Mutating a minibinder against a YceI-like domain

The binder covers a stretch of β-strands and neighbouring loops on its target, a lipid/polyisoprenoid-binding YceI-like domain-containing protein from Bacteroidota. This surface mixes nonpolar side chains with threonines and charged residues, and the 67-residue binder meets it with helices 2 and 3 and the loop between them. All structures and binding outcomes here are computed, not measured.

Target sequence: MSFPKAFAQGGKFSTSAGNTRFSSETPLENINADNKKCQAILNTANGEMAIRMNMRDFVFPNKLMQEHFNENYIESEKYPTATFTGKIDNAPDYAKNGQYDVSATGKFTVHGVTKERTLKGKMKVDGDKITITSNFEVPLTDHKIEVPQVVFVKIAQVIQVKTEYVLTAAKK

Starting binder: SLEELLEELRRRYREAMREAPPEEYLFFKLALNVGEDAARSEDEEEAEAIVRIMIEMLERELREIRQ

Folding the sequences together gives this model.
């Protein structure tokens, strides 16, 4: 076996192509938007992580919906990003490949309002690749996001969020 | 103050970039950007907390690089 080092500088994982989906599901209308340019970092030595997404990168099925989202609801010119910064609560043994149930606790900021959240998900460890998936809910009122009752916008008051981030190890 | 913390974050970032290998630059750049984004928060105390978390993250990464 001709390797190397046992990851002397291991522990840092990142991506700039993470996927986040927002879903607003009501009896009258279902709205989904995808952002495939989310950035994430994870240091497996201590479980610290951060996620950053540009709100203007969310793609809606309808251009008018996208304009309303950015201009009227999230106010993306004033609050251009959403972020999470926190720690993995129950880190697995990263030396062992496998799939693990995990949670992360930290500060979640959207629309300029920060709340502490514990986000539950799954982590797949596969050598120098870590895939994190999660599903969680975000109440609009927690982040002071106001949605008027008009014909064009039937938006759920609790948004479903799904993520899939494939992070890769920092290597030479 | 928030401004003082942001200046400290920027200083730590510059120190990290001088010492870090290129493959880790995204890690440090994202930490800086998250801290800078926090300045747009409506709640200055939460913004300061986020910036402190990013400063601590950079300091920890610097210690790991130096080992």
């Amino acid at each position: 076996m001709s390797f190397p080092k046992a990851f002397a500088q291991g522990g840092k994982f990142s991506t700039s192509a993470g996927n986040t989906r927002f879903s607003s599901e009501t009896p009258l209308e279902n709205i989904n938007a995808d952002n495939k340019k989310c950035q994430a970092i994870l240091n497996t030595a201590n479980g610290e992580m951060a996620i950053r997404m540009n709100m203007r990168d969310f793609v809606f099925p309808n251009k008018l919906m996208q304009e309303h989202f950015n201009e009227n609801y999230i106010e993306s010119e004033k609050y251009p990003t959403a972020t999470f910064t926190g720690k993995i609560d129950n880190a697995p043994d990263y030396a062992k490949n496998g799939q693990y149930d995990v949670s992360a606790t930290g500060k979640f900021t959207v629309h300029g309002v920060t709340k502490e959240r514990t986000l539950k998900g799954k982590m797949k460890v596969d050598g120098d690749k870590i895939t994190i998936t999660s599903n969680f809910e975000v109440p609009l009122t927690d982040h002071k996001i106001e949605v008027p009752q008009v014909v064009f916008v039937k938006i759920a008051q609790v948004i479903q969020v799904k993520t899939e981030y494939v992070l890769t190890a920092a290597k030479k | 103050s928030l401004e003082e913390l942001l200046e400290e974050l920027r200083r730590r970032y510059r120190e990290a970039m001088r010492e870090a290998p290129p493959e880790e630059y995204l890690f440090f750049k994202l930490a800086l950007n998250v801290g800078e984004d926090a300045a747009r928060s409506e709640d200055e105390e939460e913004a300061e907390a986020i910036v402190r978390i990013m400063i601590e993250m950079l300091e920890r990464e610097l210690r790991e690089i130096r080992q």

Each trial mutates the template, meaning the best design so far, and is compared with it. Mutations are always in the binder.

Q: What is the predicted verdict on E64Q?

A: Neutral. E64 in helix 3 forms a salt bridge with target K12, whereas the uncharged glutamine only grazes target K12 and N43. The bridge seems dispensable, perhaps because binder E24 and E61 also pair with that lysine. The template is unchanged.

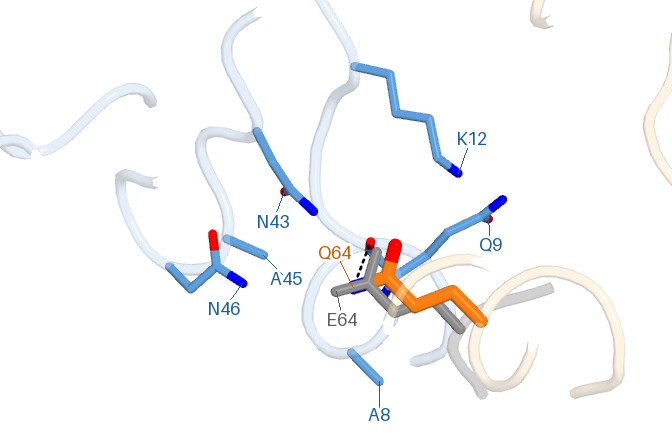
E64Q near target K12 and N43, with the old side chain gray, the new one orange and target residues blue. Dashes in these pictures mark polar contacts in a single prediction; a bond that most other predictions lack is treated as absent in the text.

Q: Is the I50T variant predicted to outperform the template?

A: No, it underperforms. I50 in helix 3 rests against target T85 and K107. The smaller, more polar threonine leaves T85 and hardly reaches K107, and binder E42 loses its backbone hydrogen bond to target G112. Isoleucine probably covers the nonpolar parts of these target side chains better, and it stays.

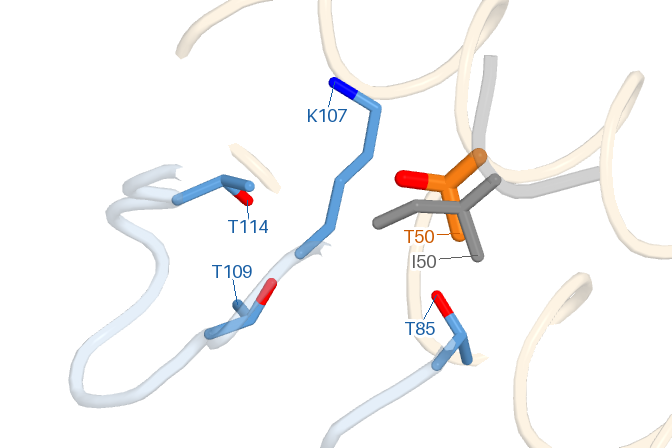
I50T with target T85, K107 and T109.

Q: What is F27Y expected to do to binding?

A: It enhances predicted binding. F27 in helix 2 lies against target K12, I41, L42 and N43. Tyrosine keeps an aromatic ring on this patch and adds a hydrogen bond to the backbone of N43, a plausible source of the gain. F27Y enters the template.

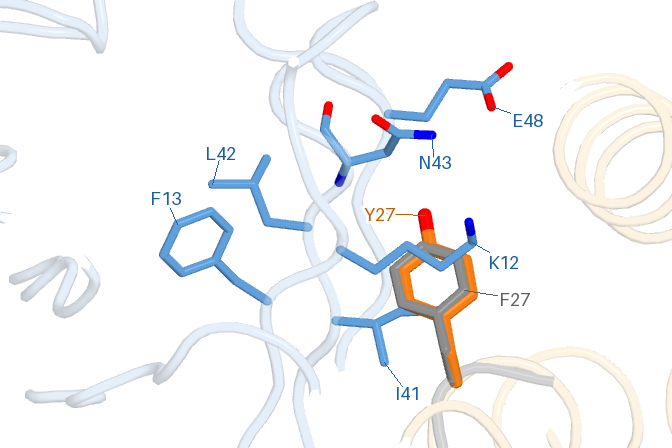
F27Y with target K12, I41, L42 and N43.

Q: Does E61R compromise predicted binding relative to the template?

A: Yes, severely. E61 in helix 3 makes a salt bridge with target K12 and a hydrogen bond with target N43, although it sits near the like-charged target E48. Arginine trades these for a hydrogen bond to the backbone of target G10, and binder E64 loses its own bridge to K12. A positive charge probably suits the lysine's surroundings poorly, so E61 stays.

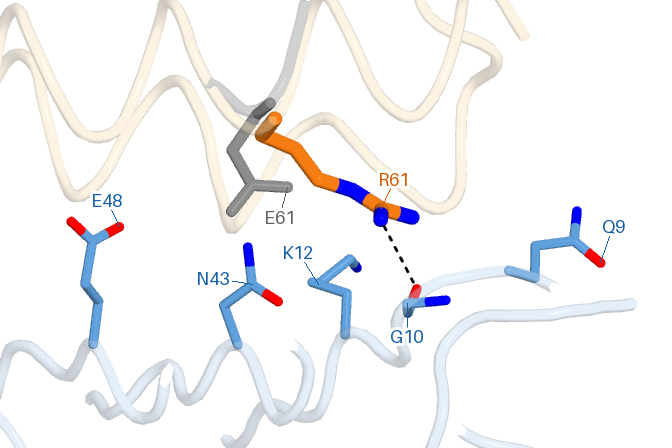
E61R with target G10, K12, N43 and E48.

Q: Weaker or stronger in the model: the binder with E42M?

A: Much weaker. From the loop, E42 hydrogen-bonds to target Y79 and, backbone to backbone, to target G112. Methionine makes neither bond and leans on target T109 instead. Binder R40, S41 and E46 also lose polar links to the target, suggesting that the glutamate positions this whole region. It is retained.

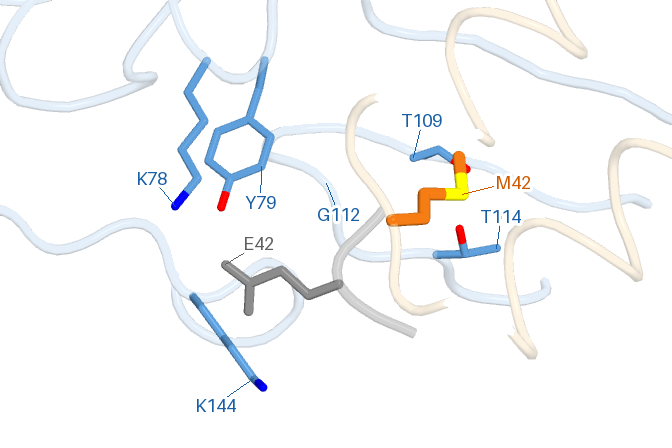
E42M with target Y79, T109 and G112.

Q: What is the computed verdict on V34F with I65V?

A: Strongly detrimental. V34 in helix 2 nestles against target R52 and T83, while I65 in helix 3 has no lasting target contact. The variant cannot be placed reliably on the target, so its contacts are unknown. Phenylalanine may be too bulky here, but the two mutations are not separated, and neither is kept.

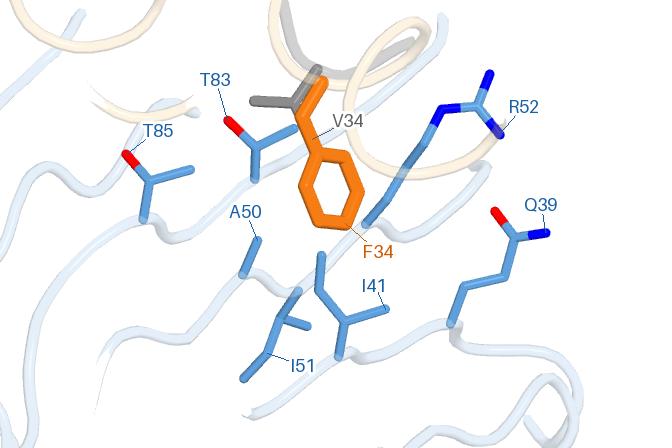
V34F with target A50, R52, T83 and T85.

Q: Does the R40E variant outperform the template in predicted binding?

A: No, it underperforms. R40 in helix 2 hydrogen-bonds to the backbone of target K78 and touches target P80. Glutamate lies along target Y79, P80 and T81 and hydrogen-bonds to T81, but the K78 bond goes, as does binder S41's bond to target G112. Arginine can donate to a backbone carbonyl and glutamate cannot, which may outweigh the new contacts. R40 stays.

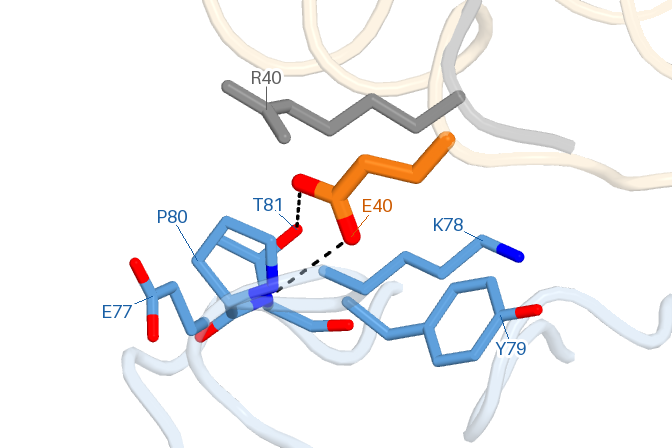
R40E with target K78, Y79, P80 and T81.

Q: What do Y27E and R60Y together do to modelled binding?

A: They impair it greatly. Of the patch that Y27 covers, glutamate retains only target I41. In helix 3, R60 gives up a salt bridge with target E48, and the tyrosine settles against target N43 and A45. Binder E23, E24 and L26 lose contacts too. Either the lost ring or the lost bridge could be responsible, and both mutations are dropped.

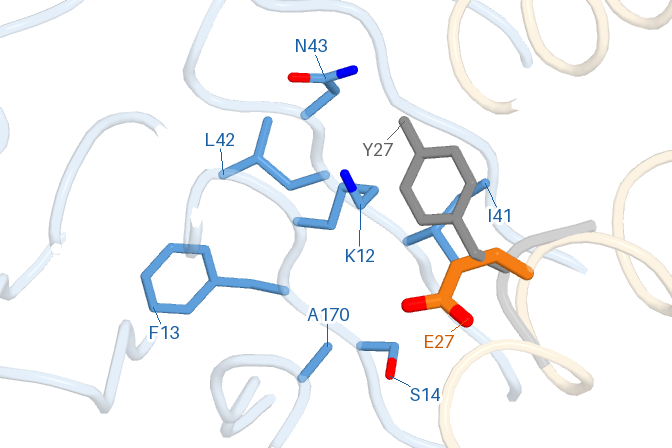
Y27E with target K12, I41, L42 and N43.

Q: Is V34E predicted to compromise binding relative to the template?

A: Yes, severely. Valine fits against target R52 and T83, but with glutamate the model finds no dependable binding arrangement. A salt bridge with R52 might look attractive, yet binder D37 already supplies one. Together with the V34F trial, this suggests a snug site for a small nonpolar side chain. V34 remains.

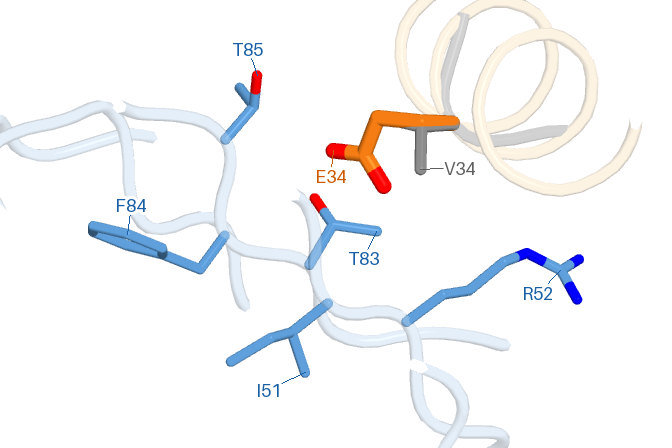
V34E, overlaid on the template's pose, with target R52, T83 and T85.

Q: Is the binder with M57A expected to be weaker or stronger?

A: Much weaker. M57 in helix 3 only brushes target I41, E48 and M49, and alanine brushes just E48. Such light contacts do not explain so large a drop. Methionine may fill space or support the binder's helices, and it is kept.

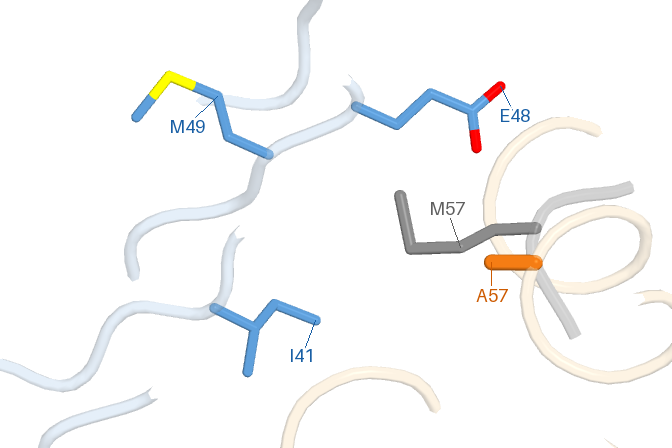
M57A with target I41, E48 and M49.

Q: What verdict do the predictions give on L26S?

A: Neutral. L26 in helix 2 sits against target S14 and T15, while serine only skims target S14 and I41. Elsewhere, small gains and losses may cancel: binder E42 pairs with target K78, for example, while binder L30 leaves target A50. Leucine apparently contributes little, but the template stays as it is.

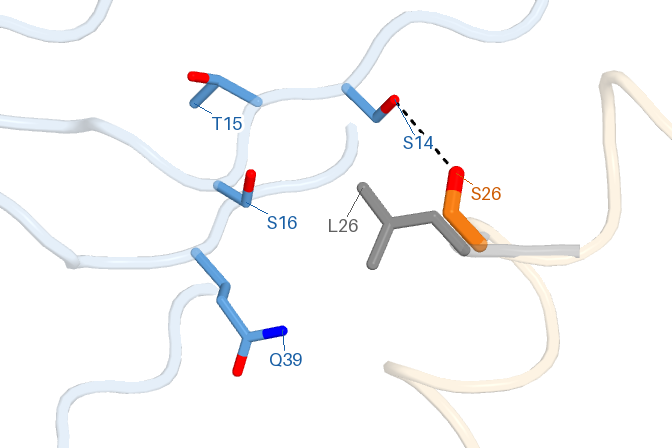
L26S with target S14, T15 and S16.

Q: Does the L26F variant outperform the template in the model?

A: Yes, it outperforms. Phenylalanine keeps leucine's contacts with target S14 and T15 and extends to target S16, Q39 and I41. The broad ring probably covers surface that neither leucine nor serine fills. Binder L30 again leaves target A50, and binder E64 loses its bridge to target K12, yet L26F earns a place in the template.

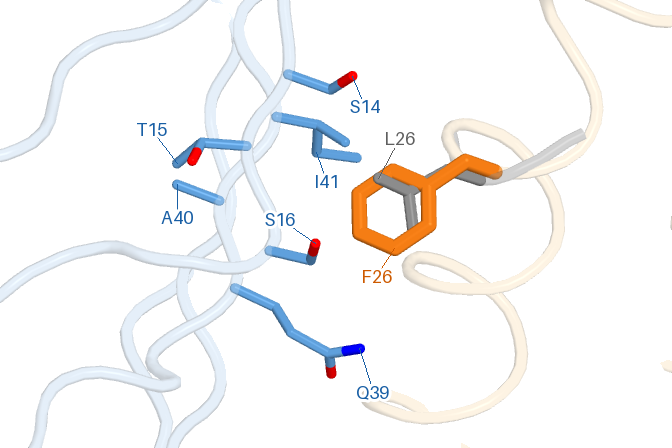
L26F with target S14, T15, S16, Q39 and I41.

Q: What is the predicted effect of Y27E with E61V on binding?

A: They impair it. Glutamate at 27 still touches target K12 and I41 and gains a salt bridge with K12, but it leaves target N43. Valine at 61 gives up the K12 bridge and the N43 hydrogen bond. The new bridge apparently cannot make up for these losses, though the blame cannot be divided. Neither mutation is kept.

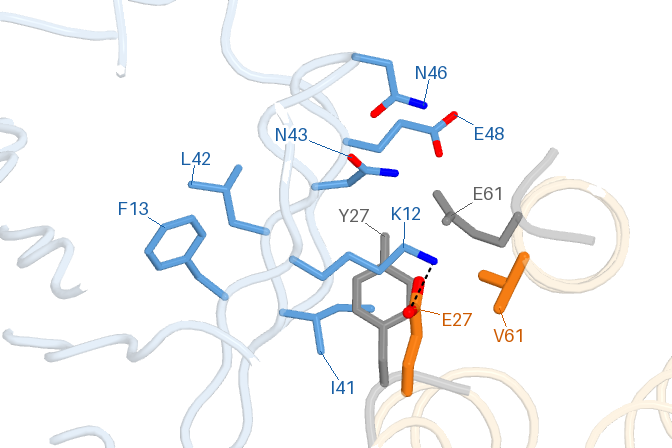
Y27E and E61V with target K12, I41, N43 and E48.

Q: Do A31L and E46D together compromise computed binding?

A: No, they are an improvement. A31 in helix 2 scarcely reaches target I41, whereas leucine makes nonpolar contact with it. In helix 3, the shorter D46 stays against target T114 but loses E46's salt bridge with target K107. Better burial of I41 is an appealing explanation, but neither mutation is tested alone. Both enter the template.

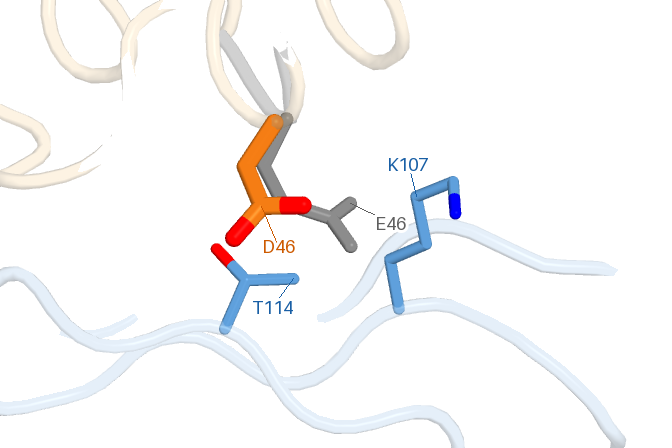
E46D with target K107 and T114.

Q: Weaker or stronger, by prediction: the binder with A49G?

A: Neither. A49 in helix 3 makes only glancing contact with target K107, and glycine makes no consistent contact. Binder E42 also loses a salt bridge with target K144, without evident cost. The methyl group seems to add little, and the template is unchanged.

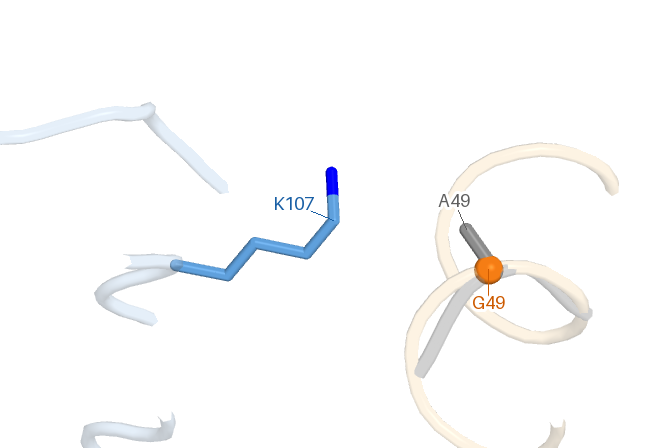
A49G with target K107.

Q: What is the modelled verdict on F26H with L30W?

A: Strongly detrimental. In helix 2, F26 spreads over target S14, T15, S16, Q39 and I41, and L30 lies against target Q39, A40, I41 and R52. The variant has no trustworthy placement on the target. Since even serine is tolerated at 26, crowding by tryptophan is the likelier cause, though it is not isolated. Both mutations are dropped.

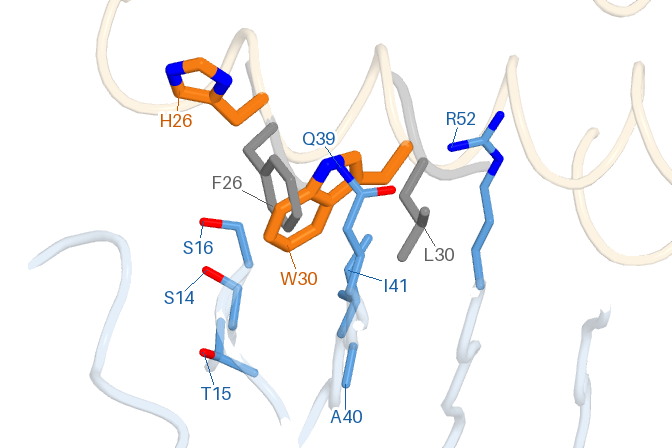
F26H and L30W with target S14, Q39, I41 and R52.

The best design overall carries L26F, F27Y, A31L and E46D. It is predicted to bind far better than the starting design, and its interface is modelled with confidence.

Final binder: SLEELLEELRRRYREAMREAPPEEYFYFKLLLNVGEDAARSEDEEDAEAIVRIMIEMLERELREIRQ

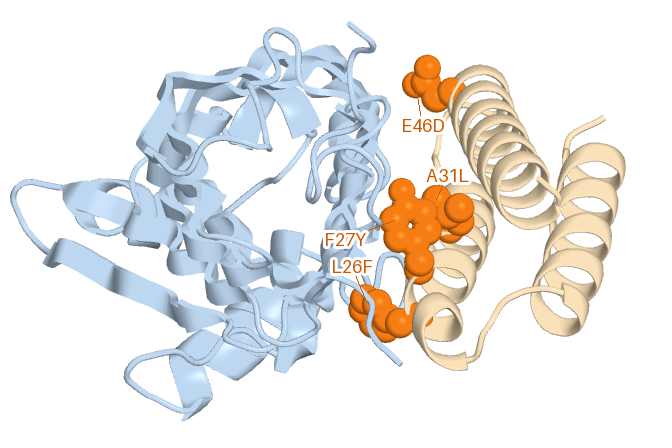
The final complex, with the target pale blue, the binder pale orange and the side chains that differ from the start as orange spheres.

The predictions favor a binder that covers target I41 and its neighbours with aromatic and aliphatic side chains from helix 2: phenylalanine at 26, tyrosine at 27, and leucine at 30 and 31, the last tested only alongside D46. Y27's hydrogen bond to the target N43 backbone is not seen in the final model, so its role is uncertain. Binder position 34 appears to need a small nonpolar residue against target R52 and T83, while I50 and M57 in helix 3 are best kept large and nonpolar.

Among the binder's polar residues, the predictions favor E61 facing target K12 and N43, R40 reaching the backbone of target K78, and E42 bonding to target Y79 and G112. Binder E64 and A49 are more forgiving. The changes to avoid are charge reversal at 40 or 61, methionine at 42, glutamate at 34 and smaller side chains at 50 or 57. On the weaker evidence of paired mutations, the predictions also disfavor glutamate at 27 and bulky rings at 30 or 34.